# Fitting a minibinder to a MarR family regulator

A protein surface that mixes greasy and polar groups poses a chemical dilemma. Covering its leucines and methionines is favorable, but doing so can strip water from nearby serines and arginines, which then need new hydrogen bond partners. This site on a MarR family winged helix-turn-helix transcriptional regulator from Rhodobacterales presented such a mixture.

Target sequence: MTSNPEVPKFDQDRVQRGRDIYDLCSAISKESMKRRQAQLGLIGLSAGTASFIRAVGDREDLTLSDVARALRVETATLSSLAVRMERDGLLIRQPSPKDKRAMLLCLTPRARELGQQAELIANVELADVTYGLSEPEQIQLVKSLKHVLQNLDDISM

Starting binder, with 65 residues and three helices: MSEEMLEKITRASNKVFFEWSESDGEDGDLTIDRLDSRLRDALPEYGSDDELINLAFFIIFAIQF

Backbone model:
């Protein structure tokens, strides 16, 4: 492609590689979400419930508001999920001994088991995404992406 | 992008994710296409901006790990 010599000089191959990196990152995230949805569905778990379970973890001192803050949503967004999880035997809510107006969350043993299965699904995917890449290639890929991230942080200054 | 704009997109994206995840497949599918559509509807100022919708997907991806 010919261009006016007074137009900014960009290495067109370098520009295309930058675009390719962004497009691939987007595609990877969407493919991962698709695979996670399918894998969690096999154990009867929604992605939202899995995220909720992980946010609570082993904590027994959290309110629904605390979980909503950790997940960066409004408490009202999680209300129906919490009700469904209680109905399904995944969540127990009890008044706080220190403040009876505060309802503390506790994951049931069933929810903890499902959470462990969800973490295994995630870890298997993370181990599998680099199949066919050598260990040095995997390490270099991580380094290169960190460099790209650093460049973006510097530009925003 | 300002911190205020990023926070707005983050909260809207996460809200959509949990609502999509809880939809029980009423429209038949918990699909990426449906999530995309919901994100665009919830971010009407940016719904035709593919790059901002891709950002919303990254935010949702991160919450799951």
């Amino acid at each position: 492609m010919t261009s006016n010599p007074e137009v900014p000089k960009f290495d067109q191959d370098r520009v295309q590689r930058g675009r390719d990196i962004y497009d691939l990152c987007s595609a990877i995230s969407k493919e991962s979400m698709k695979r996670r949805q399918a894998q969690l569905g096999l154990i009867g778990l929604s992605a939202g419930t899995a995220s909720f379970i992980r946010a609570v973890g082993d904590r027994e001192d959290l309110t629904l508001s605390d979980v909503a803050r950790a997940l960066r949503v409004e408490t009202a967004t999680l209300s129906s999920l919490a009700v469904r999880m209680e109905r399904d035997g995944l969540l127990i809510r009890q008044p706080s001994p220190k403040d009876k107006r505060a309802m503390l969350l506790c994951l049931t043993p069933r929810a903890r088991e499902l959470g462990q299965q969800a973490e295994l699904i995630a870890n298997v995917e993370l181990a599998d995404v680099t199949y066919g890449l050598s260990e040095p290639e995997q390490i270099q890929l991580v380094k290169s992406l960190k460099h790209v991230l650093q460049n973006l942080d510097d530009i925003s200054m | 992008m300002s911190e205020e704009m990023l926070e707005k997109i983050t909260r809207a994206s996460n809200k959509v994710f949990f609502e999509w995840s809880e939809s029980d497949g009423e429209d038949g599918d918990l699909t990426i296409d449906r999530l995309d559509s919901r994100l665009r509807d919830a971010l009407p100022e940016y719904g035709s901006d593919d790059e901002l919708i891709n950002l919303a997907f990254f935010i949702i991806f991160a919450i799951q790990f």

All structures and binding outcomes here came from computation, not measurement. Each round changed the best binder so far, called the parent sequence, and was judged against it.

## Round 1: K15L+E22G+F61L

The binder's Lys15 lay against target Thr77, and its Phe61 covered target Ser29, Ser32 and Met33. Its Glu22 hydrogen-bonded to target Ser80 and the Leu81 backbone, and paired with Arg84.

Carrying these changes, the binder formed a weaker predicted interaction than the parent sequence. Leu15 still met target Thr77, but Gly22 only grazed Arg84 and Leu61 reached only Ser29. Shrinking those two side chains probably sacrificed useful contact.

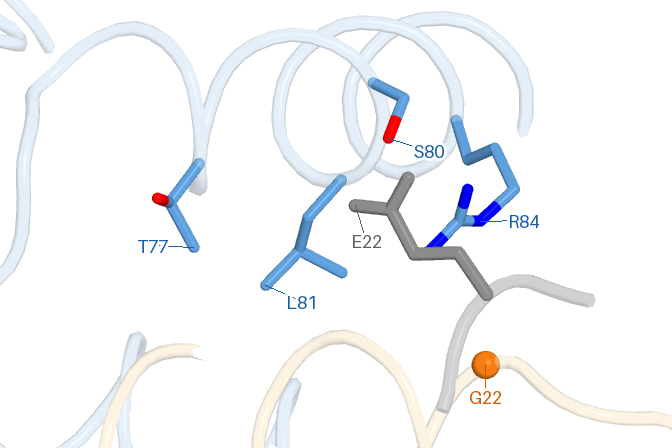
E22G beside target Ser80, Leu81 and Arg84, with the old side chain gray, the new residue orange and the target blue. Throughout, dashed lines are the polar contacts of just the one model drawn; the text counts only contacts that most of the models share.

## Round 2: F17Y+F18Y+F65H

On binder helix 1, Phe17 rested on target Ala47 and Gly48, and Phe18 sat among target Leu71, Val73, Leu78 and Leu81. The binder's terminal Phe65 touched target Arg36, Ala122 and Leu126.

Predicted recognition of the target was far poorer. No reliable bound structure emerged, though burying a tyrosine hydroxyl among leucines is one plausible cost.

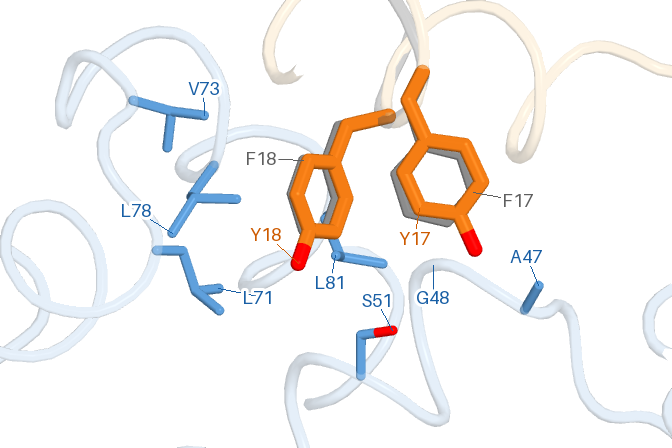
F17Y and F18Y with target Ala47, Gly48, Leu71, Val73, Leu78 and Leu81.

## Round 3: S48N+F61H+Q64H

The binder's Ser48, in a loop, had no lasting target contact. On helix 3, Phe61 faced target Ser29, Ser32 and Met33, while Gln64 bonded through its backbone to target Arg54.

Binding was expected to increase greatly, and this variant became the parent sequence. His61 hydrogen-bonded to both serines while still touching Met33. His64 added a hydrogen bond to target Ser51 and contact with Leu71, while Asn48 stayed unengaged. Histidine probably suited these spots because its ring can both pack and satisfy hydroxyls, although no change was tested alone.

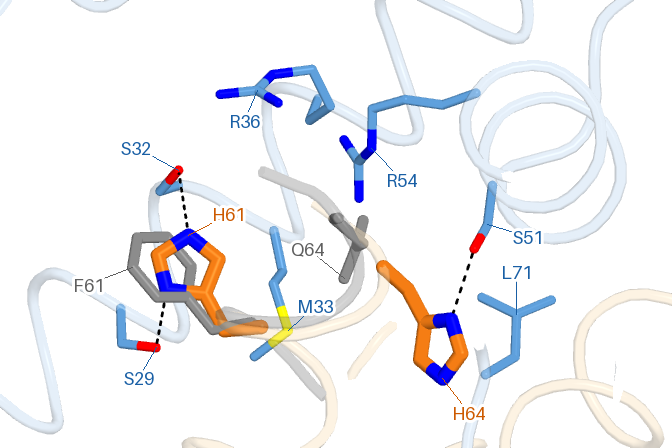
F61H and Q64H with target Ser29, Ser32, Met33, Ser51 and Leu71.

## Round 4: F18W+L30V+F65E

The binder's Phe18 occupied the leucine-rich patch, its loop residue Leu30 touched target Gln37, and its Phe65 now lay on target Met33, Arg36 and Ala47.

Modelled affinity fell sharply, and the binder could not be placed with confidence. Tryptophan may have been too bulky, and glutamate may have been a poor substitute for a ring against methionine.

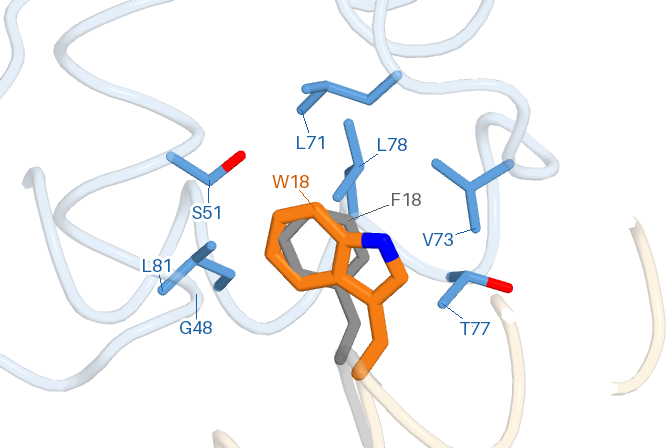
F18W with target Leu71, Val73, Leu78 and Leu81.

## Round 5: R11Y+F57E+H61R

The binder's Arg11 formed a salt bridge with target Glu74, its Phe57 covered target Lys30 and Met33, and its His61 bonded to target Ser29 and Ser32.

Computed binding deteriorated. Tyr11 lay along target residues 72 to 74, Glu57 paired with Lys30 but left Met33, and Arg61 lost the Ser32 bond. The binder's Phe58 also disengaged. The new salt bridge apparently could not repay these losses.

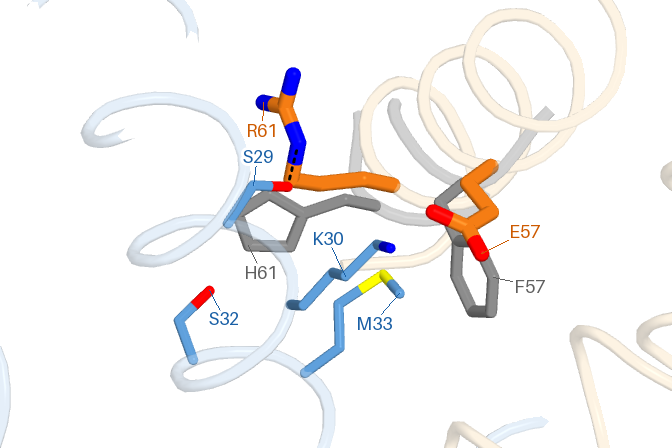
F57E and H61R with target Ser29, Lys30, Ser32 and Met33.

## Round 6: E22D+F57Y+F65W

The binder's Glu22 touched target Leu81 and paired with Arg84, while its Phe57 and Phe65 both leaned on target Met33.

Predicted affinity sank far below that of the parent sequence. Asp22 kept the salt bridge and both new rings kept their packing partners, but the binder lost His61's serine bonds and the backbone bond from position 65 to target Arg36. The larger rings may have nudged helix 3 out of position.

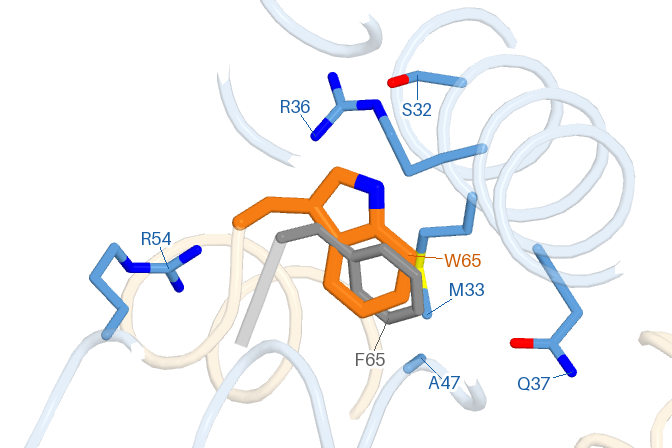
F65W with target Met33, Arg36 and Ala47.

## Round 7: T10V+I32F

The binder's Thr10 touched target Arg72, and its Ile32, on helix 2, met target Met33 and Lys34.

The modelled interaction roughly matched that of the parent sequence, which was retained. Val10 kept its contact and Phe32 additionally reached target Gln37, while His61 lost its bond to target Ser32. These differences may have been minor or cancelled out.

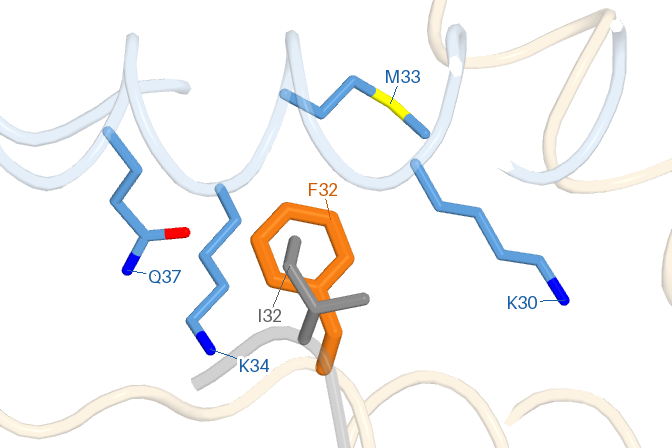
I32F with target Met33, Lys34 and Gln37.

## Round 8: N14T+E22Q+F65L

The binder's Asn14 hydrogen-bonded to the target backbone at Leu71 and Arg72. Its Glu22 paired with target Arg84, and its Phe65 covered target Met33, Arg36 and Ala47.

Recognition was predicted to be poorer. Thr14 lost the backbone bonds, Gln22 traded the salt bridge for hydrogen bonds, and Leu65 missed Ala47. The binder's His61 also loosened. Shorter reach at positions 14 and 65 was a plausible cause.

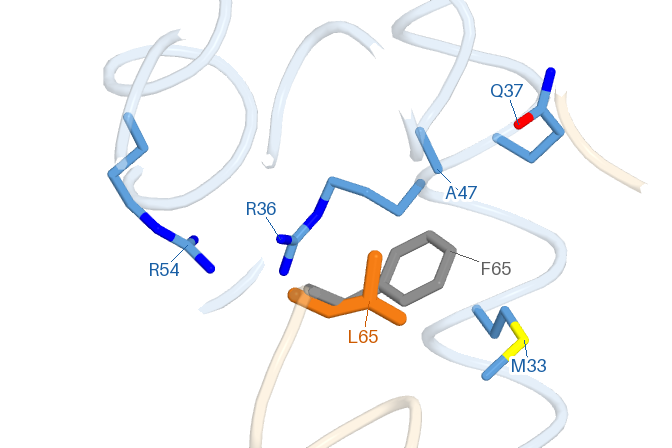
F65L with target Met33, Arg36 and Ala47.

## Round 9: T10W+N54Q

The binder's Thr10 rested on target Arg72, and its Asn54, on helix 3, hydrogen-bonded to target Ser26 and Lys30.

Binding was expected to stay about level, so the parent sequence stood. Trp10 still met Arg72, and Gln54 kept the Ser26 bond. Position 10 seemed to have room for bulk without clearly benefiting from it.

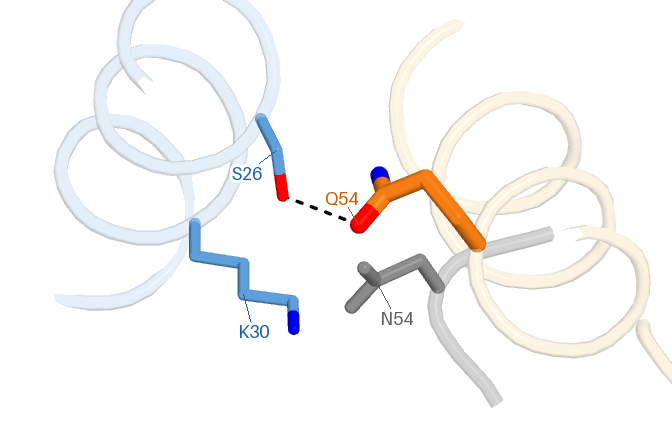
N54Q with target Ser26 and Lys30.

## Round 10: R11F+E22Q+H64F

The binder's Arg11 and Glu22 formed salt bridges with target Glu74 and Arg84, respectively, and its His64 bonded to target Ser51.

Computed affinity was about the same, and the changes were not kept. Phe11 lay along target residues 72 to 74, Gln22 bonded to Ser80 and the Leu81 backbone, and Phe64 moved onto Met33, Arg36, Gln37 and Ala47. These contacts may have compensated, since neither salt bridge appeared essential.

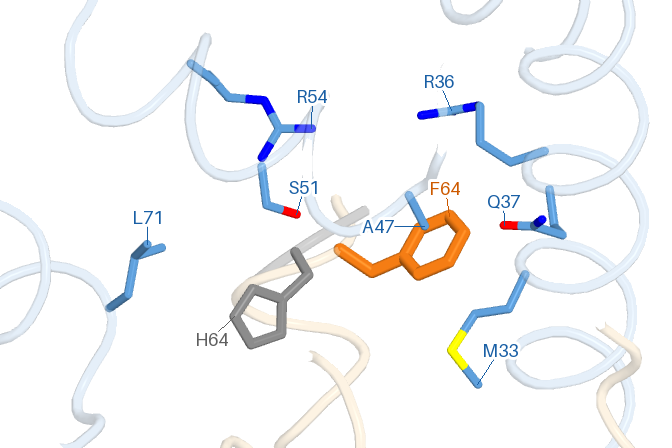
H64F with target Met33, Arg36, Gln37, Ala47 and Ser51.

## Round 11: R34G+L52I

Neither Arg34 on binder helix 2 nor Leu52 on helix 3 touched the target consistently.

Predicted binding improved, and both changes entered the parent sequence. The new residues also stayed off the interface, although the binder's Leu30 regained a backbone bond to target Gln37. The effect may have been indirect, and the contacts did not reveal how it arose.

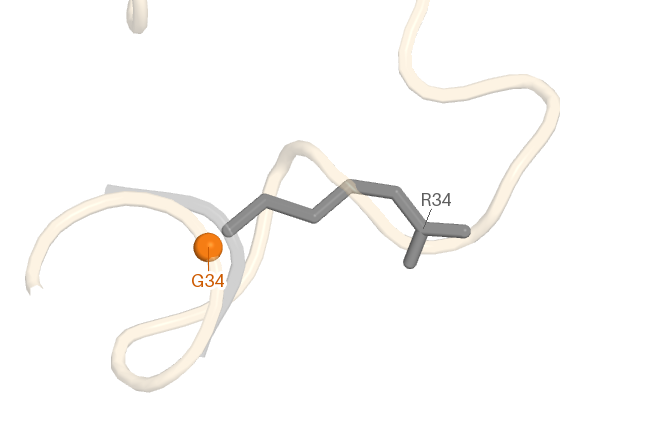
R34G, with no target residue near enough to draw.

## Round 12: M5E+R11L+D41K

By now the binder's Arg11 only brushed target Arg72, Val73 and Glu74. Its Met5 and Asp41 had no stable target partners.

Modelled affinity rose, and this variant became the parent sequence. Leu11 settled on target Val73, while Glu5 and Lys41 remained unengaged. The hydrophobic pairing was a likely contributor, though the charge changes could also have mattered.

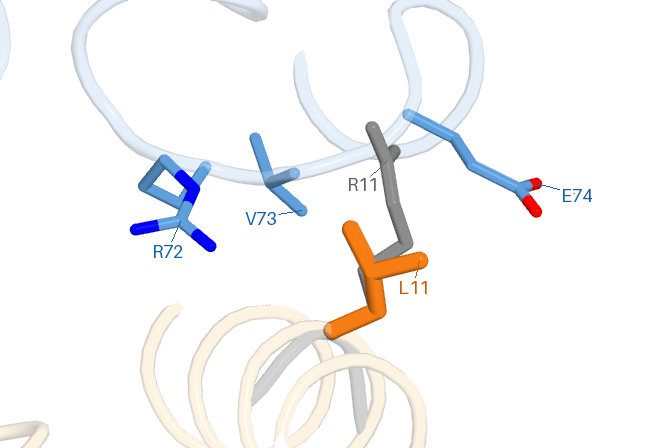
R11L with target Arg72, Val73 and Glu74.

## Round 13: F58L+H61F+H64N

The binder's Phe58 covered target Cys25, Ser26 and Ser29, while its His61 and His64 bonded to target Ser29 and Ser51, respectively.

With these changes, the predicted interaction was far weaker. Leu58 scarcely reached the target, Phe61 could not hydrogen-bond to Ser29, and Asn64 left Ser51 and Leu71. Losing packing and both serine bonds together probably explained the drop.

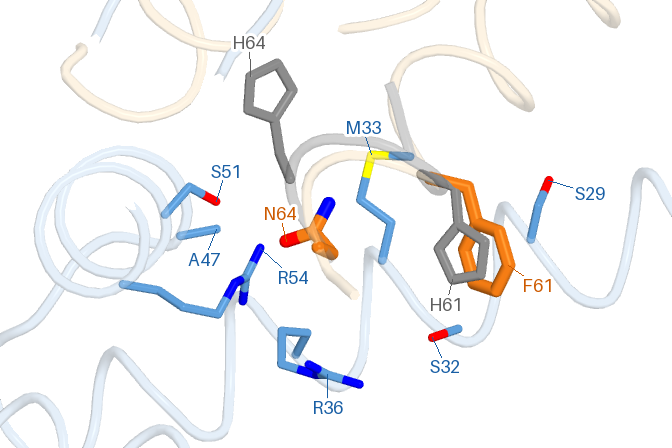
H61F and H64N with target Ser29, Ser32, Arg36, Ser51 and Arg54.

## Round 14: S21L+N54Q+F58S

The binder's Ser21 hydrogen-bonded to target Ser46 and the Gly48 backbone. Its Asn54 bonded to target Lys30, and its Phe58 lay over target Cys25, Ser26 and Ser29.

Computed recognition was much poorer. Leu21 made only glancing contact, Gln54 switched to Ser26, and Ser58 had no steady partner. Because N54Q had been tolerated earlier, the lost bonds at position 21 and the missing ring at 58 were likelier causes.

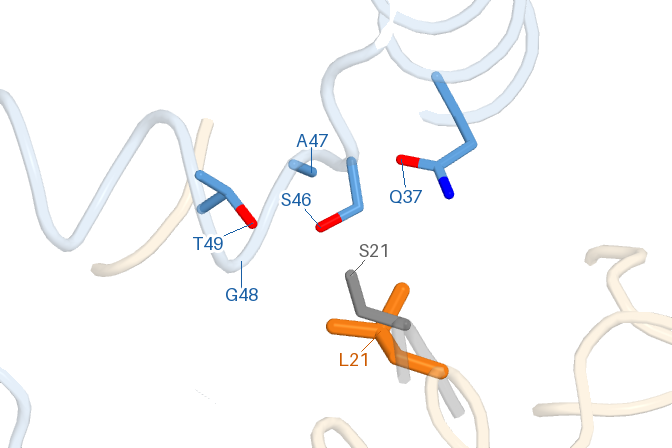
S21L with target Gln37, Ser46 and Gly48.

## Round 15: F57L+F65L

Both binder rings touched target Met33, with Phe57 also reaching Lys30 and Phe65 reaching Arg36 and Ala47.

Binding was expected to decrease. Both leucines held Met33, but the contacts with Lys30 and Ala47 disappeared. Hydrophobicity alone seemed insufficient without the breadth of a ring at one or both positions.

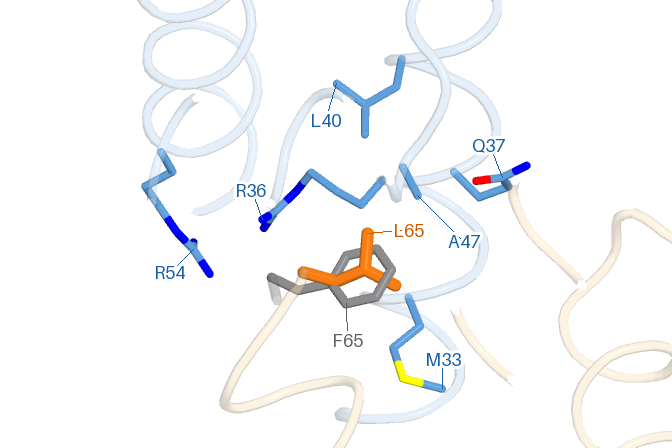
F65L with target Met33, Arg36, Leu40 and Ala47.

## Round 16: T10Y+E22I+N54Y

The binder's Thr10 touched target Arg72, its Glu22 rested on target Leu81, and its Asn54 bonded to target Lys30.

Predicted affinity dropped far below that of the parent sequence. Tyr10 kept its contact, but Ile22 left Leu81 and Tyr54 merely grazed Ser26 and Lys30. Since position 10 had accepted tryptophan, the other two changes were more probably responsible.

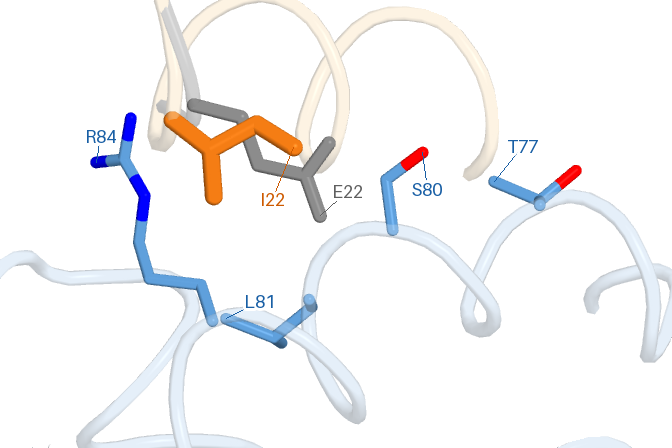
E22I with target Ser80, Leu81 and Arg84.

## What the predictions favor

The best design combined S48N+F61H+Q64H, R34G+L52I and M5E+R11L+D41K. It had a confidently modelled interface and far better predicted binding than the start.

Final sequence: MSEEELEKITLASNKVFFEWSESDGEDGDLTIDGLDSRLRKALPEYGNDDEIINLAFFIIHAIHF

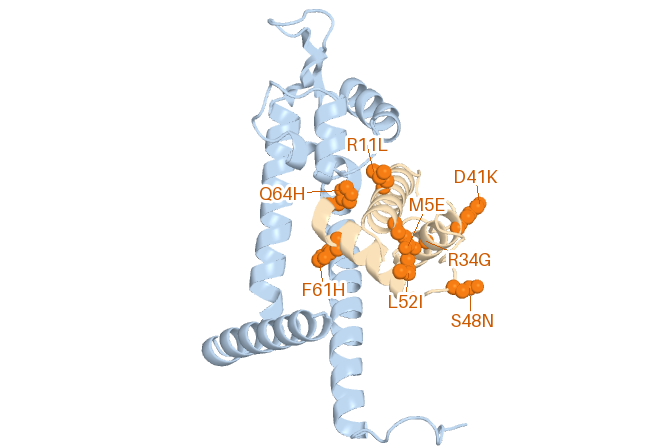
The final complex, with the target pale blue, the binder pale orange and side chains that differ from the start as orange spheres.

Because changes came in groups, preferences at single positions remain inferences. On binder helix 1, the predictions favor phenylalanine at 17 and 18, the latter in the target's leucine-rich patch, and leucine at 11 against target Val73. Compact polar residues, Asn14 and Ser21, bond to the target backbone. Position 22 suits glutamate or glutamine, and position 10 is permissive.

On helix 3 and the tail, they favor phenylalanine at 57, 58 and 65, along the target helix bearing Met33, and an amide at 54. Histidines at 61 and 64 combine packing with bonds to target Ser29 and Ser51, although 64 also tolerated phenylalanine.

The predictions argue against shrinking or enlarging those five interface phenylalanines, making them polar, or replacing His61 or Ser21. Overall, they favor broad rings over this target's nonpolar surfaces and hydrogen bond partners facing its serines and exposed backbone.